We started with an antibody Fv modelled against an antitoxin Xre-like helix-turn-helix domain-containing protein from Gammaproteobacteria.

The target: MYNQDVTARRGIAQLALKGFFNMASRWQLTRPEAMTLLGLTATSTYANWKNGKTGTIPRDTLERISYLLNIDDSLRAYLPTDTAIIQRLRHPQTPHEKSTSFIERMLQGNVIDIYLVQQELLQHGEQARKQAG

The starting design, numbered sequentially along each chain: VH: QVQLVQSGAEVKKPGSSVKVSCKASGGTFSTSRMHWVRQAPGQGLEYLGYILPESGDTNYNEKFKGRVTITADKSTSTAYMELSSLRSEDTAVYYCARDSRRGSIIDIEYWGQGTMVTVSS VL: DVVMTQSPLSLPVTLGQPASISCRSSQSLELLLPFGRFYWFQQRPGQSPRRLIYKVSNRDSGVPDRFSGSGSGTDFTLKISRVEAEDVGVYYCMQSLIDLVTFGQGTKLEIK

The two are predicted to dock like this:
Amino acid sequence: MYNQDVTARRGIAQLALKGFFNMASRWQLTRPEAMTLLGLTATSTYANWKNGKTGTIPRDTLERISYLLNIDDSLRAYLPTDTAIIQRLRHPQTPHEKSTSFIERMLQGNVIDIYLVQQELLQHGEQARKQAG
Amino acid sequence: QVQLVQSGAEVKKPGSSVKVSCKASGGTFSTSRMHWVRQAPGQGLEYLGYILPESGDTNYNEKFKGRVTITADKSTSTAYMELSSLRSEDTAVYYCARDSRRGSIIDIEYWGQGTMVTVSS
Amino acid sequence: DVVMTQSPLSLPVTLGQPASISCRSSQSLELLLPFGRFYWFQQRPGQSPRRLIYKVSNRDSGVPDRFSGSGSGTDFTLKISRVEAEDVGVYYCMQSLIDLVTFGQGTKLEIK
């Protein structure tokens, strides 16, 4: 028997994971990359979540997914194709020094790594929308 | 410019099925979702579901699961919505609508002209 | 599930006067996911819906600046600073949370 709060959280978890796996497919993430972004180490948990077989999920997982979906939305503000988005995600940011891509920064594995990329790209997305009109 | 042109009005008997088409021009058909929304006379907008033509992935409003089927034909840039076991309550204008972007989050921007479906005996 | 409740459902307004339409979500977008998407659509008599406002407060192309959107959490508002005859129609809020789409009941704006 579930109380209303537990049922509501399970519904949101399923929605969030559906959104994440759709994005992951469009970004052409590998399974290890997707697992790292979700904060998972167990492949059985990953498989269950991908198939919609989930109970509740950790709060930090919901935060990770929220940041990732905002990153995707920000990139789509000024990039017209999935190919361009994938290239932007995987292209090194500063070629002369610490040449890491957005995806590499996020794959450090902590929630903060994803959050910081989100903050940078929200600024880029807002500038692009203003310039596009 | 994205344009959505729907098939013409239909009159159907209870218990039958209707299939409404929506032809898209402009933009990229395969990578943006096509949504279906209906509006009964004098009533509000009611969401039916979507298809992503690229993958064939669909998502249906639970109210209509089992009766609604949404399909797409990439070669003609046309999406279809079929509603079965029609009742008088299904009398409505049926709209197709399209996402402005190919994101994970739905962002409906463009609408077709609507197709009146009348269910009467 | 998410329910979008609009108020008022009927809004008679004198030409040139302001109008305000409220929409309340049964779930906070900030509480569950910080990226929720909230929209306003206009449907003029005999026409298809037209998007007015996306992401709470951004006006769509070609939408007059007398329309403004605001809100956060569960409470969202569409304002028309000075109603014109062409503003007659039904206004719908919409929320998308991932691929879950929910419309409000609609607010019918009429000139009295």

The light chain lay against the target's helices. Light-chain L32 rested on target I12, light-chain I98 and L100 on target L15, and light-chain F35 on target S66, L69 and N70. Salt bridges joined light-chain D99 to target K18, and both heavy-chain R101 and light-chain R37 to target D73.

All structures and outcomes here came from computing and comparing predicted interfaces, not from measurement.

## Heavy-chain S55Y

The first candidate, heavy-chain S55Y in CDR-H2, was predicted to bind more tightly. Serine had made no lasting contact, whereas tyrosine lay against target R26 and hydrogen-bonded to target R76 and D82, so its reach probably helped. The pose shifted too: heavy-chain D57 paired with target R26, while light-chain R37 lost its salt bridge. The mutation was carried forward.

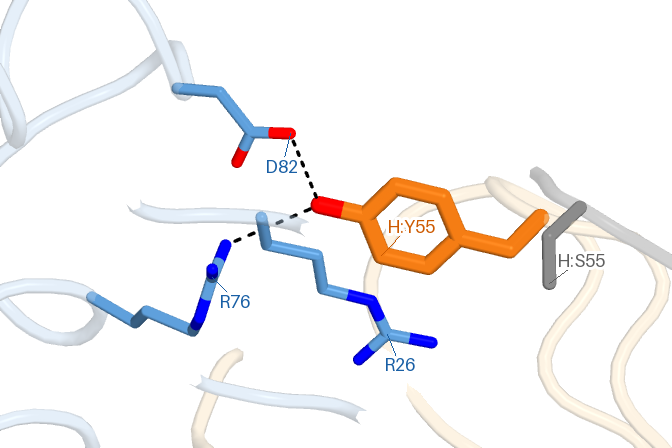
Heavy-chain S55Y is shown with the old binder laid onto the new pose, the old side chain gray, the new one orange, and target R26, R76 and D82 blue. Only one of the repeated predictions is pictured each time, with dashes for its possible hydrogen bonds; only those that persist from model to model count as bonds in the text.

## Heavy-chain S104D/I105N, light-chain F35I

With heavy-chain S104D/I105N in CDR-H3 and light-chain F35I in CDR-L1, predicted affinity fell sharply. The heavy-chain positions lost their hydrogen bonds to target D72 and D73 and nearly all their packing, while light-chain I35 still met target L69. That pointed toward CDR-H3, though this candidate could not separate the three mutations.

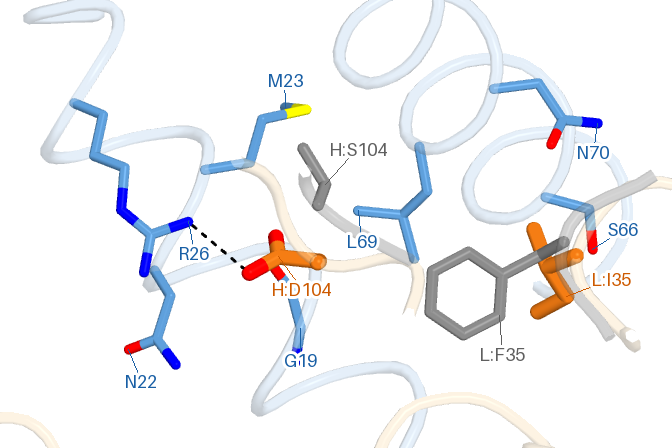
Heavy-chain S104D and light-chain F35I appear with target residues including R26, S66, L69 and N70.

## Light-chain L31Y

Light-chain L31Y, in CDR-L1, was predicted to be neutral. Leucine had touched target I12 and R59; tyrosine exchanged I12 for target E63 and added a hydrogen bond to R59. It looked like an even trade, and leucine stayed.

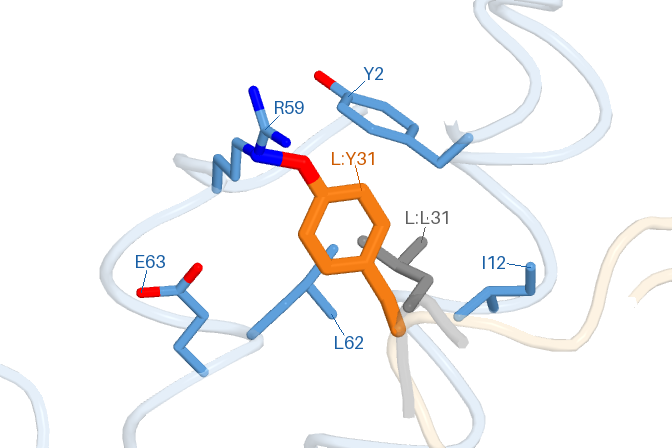
Light-chain L31Y is shown with target Y2, I12, R59, L62 and E63.

## Heavy-chain Y55Q

Back in CDR-H2, heavy-chain Y55Q was predicted to weaken binding. Glutamine only grazed target S25 and R26, without tyrosine's hydrogen bonds to target R76 and D82. Heavy-chain R102 also lost its bonds to the target backbone. Polarity alone seemed insufficient without the ring's reach and flat surface.

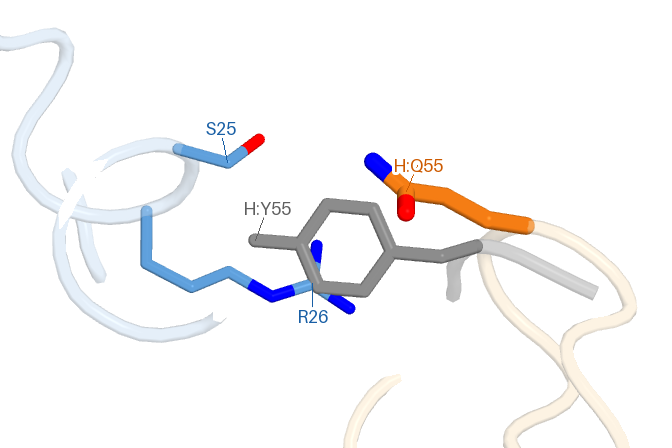
Heavy-chain Y55Q is shown with target S25 and R26, the old binder laid onto the new pose.

## Heavy-chain R102E, light-chain L31Q/L97M

A candidate combining heavy-chain R102E with light-chain L31Q/L97M was predicted to bind far more weakly. The CDR-H3 arginine had bonded to the backbone of target R76 and L79, and the two leucines had covered target I12, R59 and L15. The new complex could not be placed reliably, so no single mutation could be blamed.

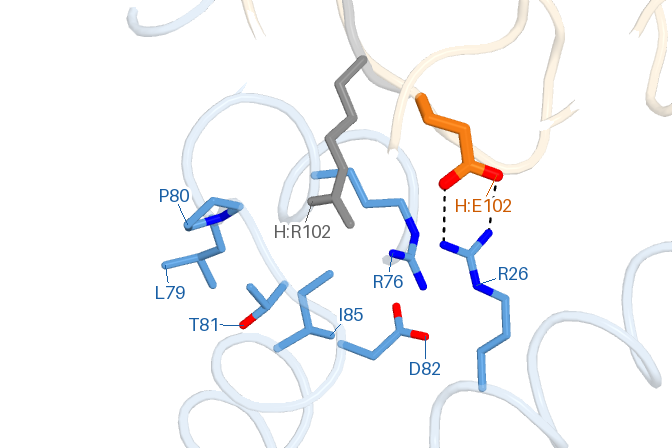
Heavy-chain R102E appears with target residues including R76, L79, P80 and D82.

## Light-chain I98E

Light-chain I98E, in CDR-L3, was predicted to be strongly deleterious. Isoleucine had nestled against target L15 and A16. With glutamate there was no trustworthy pose to inspect, but burying a charge against that nonpolar patch would likely be costly.

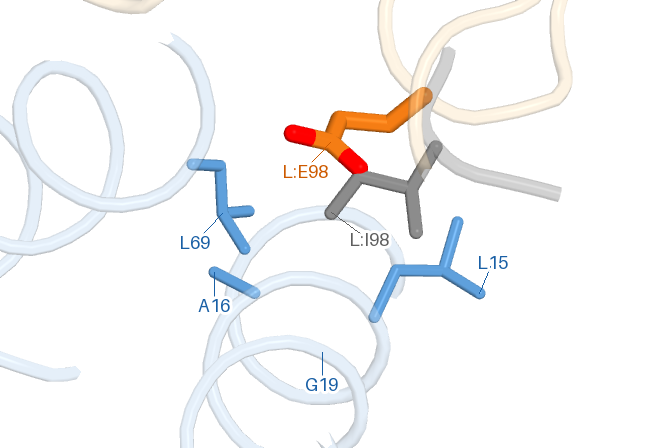
Light-chain I98E is shown with target L15, A16, G19 and L69.

## Heavy-chain S104D

When heavy-chain S104D was tried alone, predicted affinity fell. Serine had hydrogen-bonded to target D72 and D73. Aspartate found a salt bridge to target R26 but sat near the negative D72; the pose moved, and heavy-chain I105 lost its backbone bond to D73. Repulsion and lost hydrogen bonds probably outweighed the new pairing.

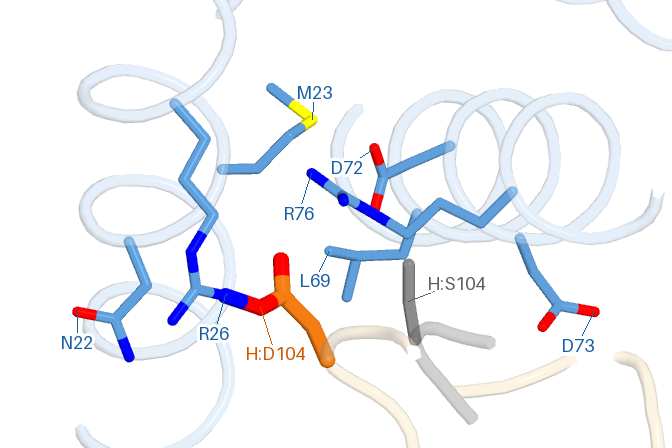
Heavy-chain S104D appears with target residues including R26, D72, D73 and R76.

## Light-chain I98Q

Light-chain I98Q was predicted to weaken binding greatly. Again, replacing the isoleucine that met target L15 and A16 left no dependable pose. Since glutamine is uncharged, charge alone could not explain both results at this position; losing a hydrophobic side chain could.

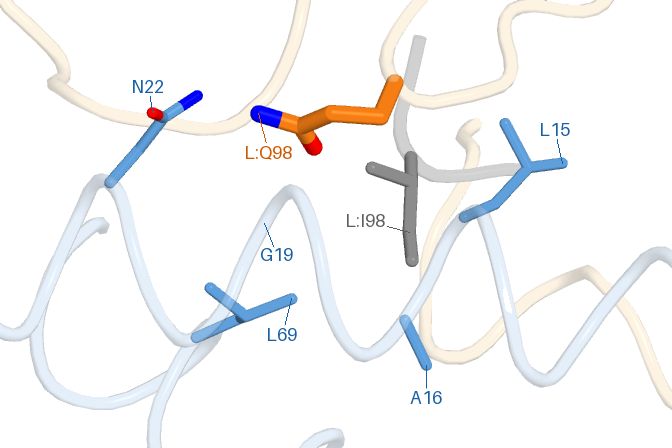
Light-chain I98Q is shown with target L15, A16, G19, N22 and L69.

## Light-chain L31D

The light-chain L31D candidate was predicted to bind more weakly. We might have expected aspartate to pair with target R59, but it hardly reached it, and leucine's contact with target I12 vanished. The pose shifted, costing CDR-H3 hydrogen bonds. Given that tyrosine was tolerated, this position seemed to need enough bulk to pack.

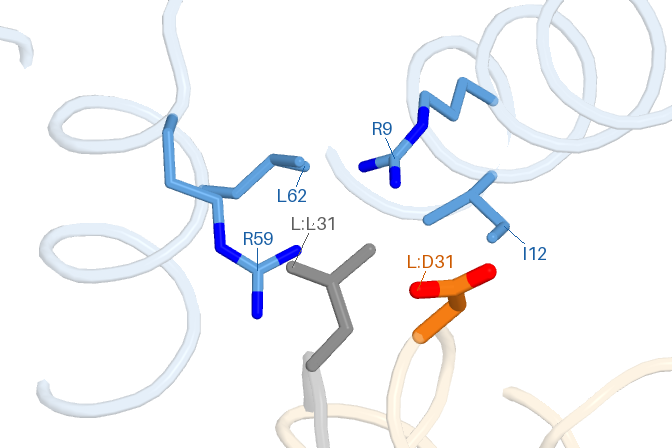
Light-chain L31D is shown with target R9, I12, R59 and L62.

## Heavy-chain I105F, light-chain L33K/F35L

With heavy-chain I105F and light-chain L33K/F35L, predicted affinity rose. In CDR-H3, phenylalanine kept isoleucine's packing against target N70 and D73 and extended to target L69, though a backbone hydrogen bond was lost. In CDR-L1, light-chain L35 retained L69 and added target S66, as did its neighbor P34 for S66. Light-chain K33 made no lasting contact where leucine had merely brushed S66.

Fuller packing around this helix was a plausible explanation, but no mutation was isolated. All three joined heavy-chain S55Y in the best design so far.

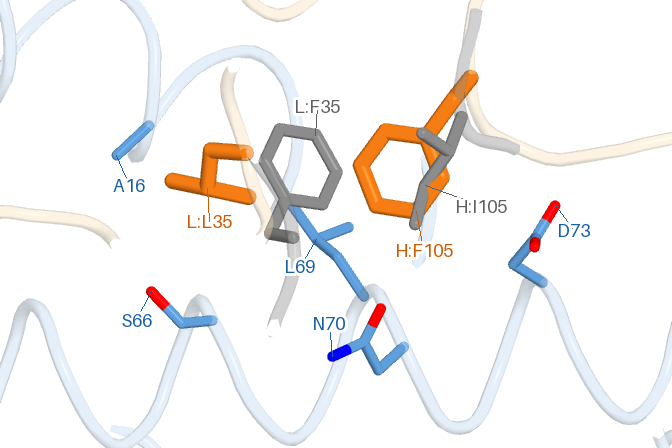
Heavy-chain I105F and light-chain F35L appear with target A16, S66, L69, N70 and D73.

## Light-chain K33L/P34G/I98L

Light-chain K33L/P34G/I98L left predicted affinity about unchanged. Light-chain L33 met target L62, the loop's backbone bonded to target S66 and N70, and light-chain L98 preserved the contact with target L15. But the pose shifted, and heavy-chain Y55 let go of target R26 and R76. Gains and losses apparently cancelled, and the mutations were not kept.

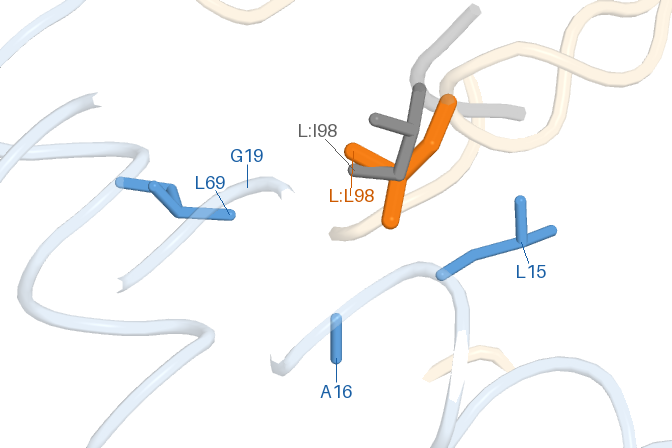
Light-chain I98L is shown with target L15, A16, G19 and L69.

## Heavy-chain R101K

Heavy-chain R101K, in CDR-H3, was predicted to be strongly deleterious. Arginine had formed a salt bridge with target D73, whereas lysine held no stable contact despite carrying the same charge. The pairing probably depended on arginine's length and its broad, hydrogen-bonding guanidinium group.

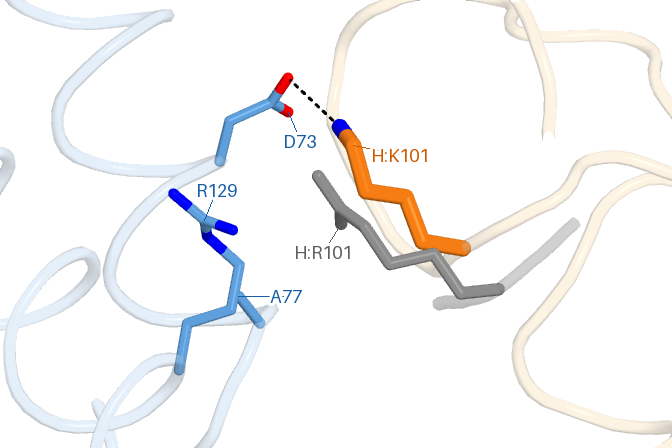
Heavy-chain R101K is shown with target D73, A77 and R129.

## Heavy-chain R33K

The same exchange in CDR-H1, heavy-chain R33K, was predicted to weaken binding. Neither residue consistently touched the target, so the contacts did not explain this result.

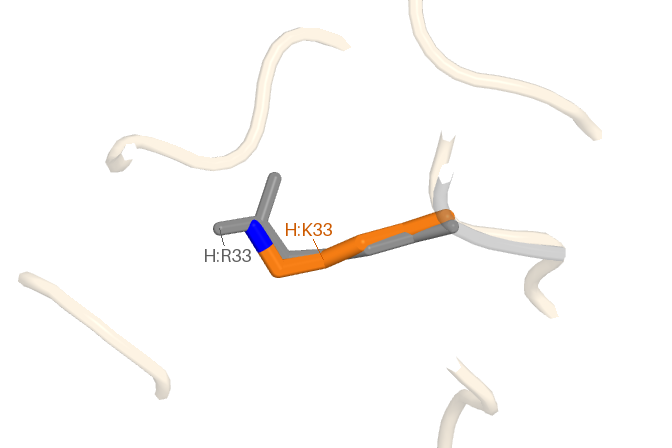
Heavy-chain R33K is shown with no target residue close enough to draw.

## Heavy-chain F105R

After heavy-chain F105R, predicted affinity fell steeply. Arginine hydrogen-bonded to target N70 and, through its backbone, to target D73, but gave up the ring's packing against target L69 and N70. Nonpolar coverage here seemed worth more than extra hydrogen bonds.

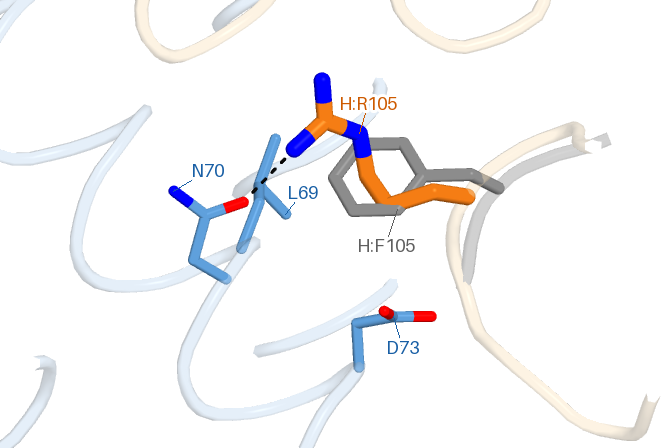
Heavy-chain F105R is shown with target L69, N70 and D73.

## Light-chain L32W

The candidate with light-chain L32W, in CDR-L1, was predicted to bind more weakly. Tryptophan kept leucine's contact with target I12 and added target R9 and L62. The contacts offered no clear reason for the decline, though the large ring may have fitted awkwardly.

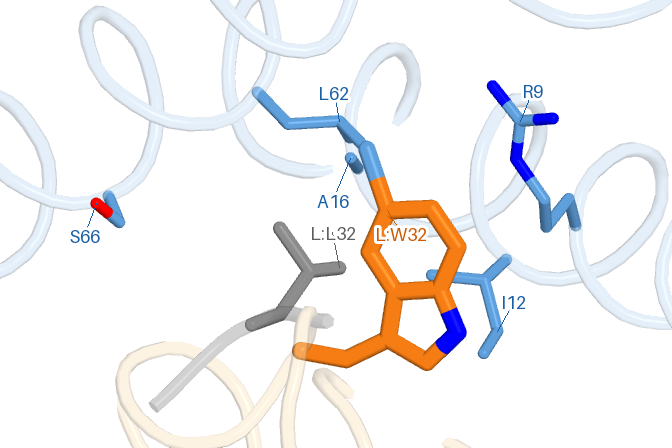
Light-chain L32W is shown with target R9, I12, A16, L62 and S66.

## What the predictions favored

The best design overall carried heavy-chain S55Y/I105F and light-chain L33K/F35L. It was predicted to bind far more tightly than the start, with moderate confidence in its modelled interface.

Its sequence: VH: QVQLVQSGAEVKKPGSSVKVSCKASGGTFSTSRMHWVRQAPGQGLEYLGYILPEYGDTNYNEKFKGRVTITADKSTSTAYMELSSLRSEDTAVYYCARDSRRGSFIDIEYWGQGTMVTVSS VL: DVVMTQSPLSLPVTLGQPASISCRSSQSLELLKPLGRFYWFQQRPGQSPRRLIYKVSNRDSGVPDRFSGSGSGTDFTLKISRVEAEDVGVYYCMQSLIDLVTFGQGTKLEIK

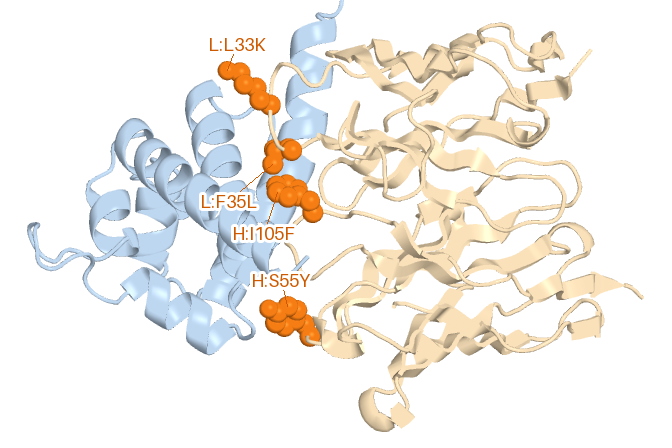
The whole final complex is shown with the target pale blue, the binder pale orange, and side chains that differ from the start as orange spheres.

So what did this target want? Along its nonpolar surface, the predictions favored hydrophobic partners: leucine or tyrosine at light-chain 31, leucine at light-chain 32 against target I12, and isoleucine, or perhaps leucine, at light-chain 98 against target L15. Heavy-chain F105 and light-chain L35 together covered target L69.

On the charged surface, they favored particular shapes: tyrosine at heavy-chain 55 spanning target R26, R76 and D82, arginine at heavy-chain 101 reaching target D73, and a small, uncharged serine at heavy-chain 104 beside target D72. They also supported keeping heavy-chain R33 and, less certainly, R102.

They argued against glutamate or glutamine at light-chain 98, aspartate at light-chain 31 or heavy-chain 104, tryptophan at light-chain 32, and arginine at heavy-chain 105. Even lysine at heavy-chain 101 was disfavored, suggesting that a complementary charge also needed the shape to reach its partner.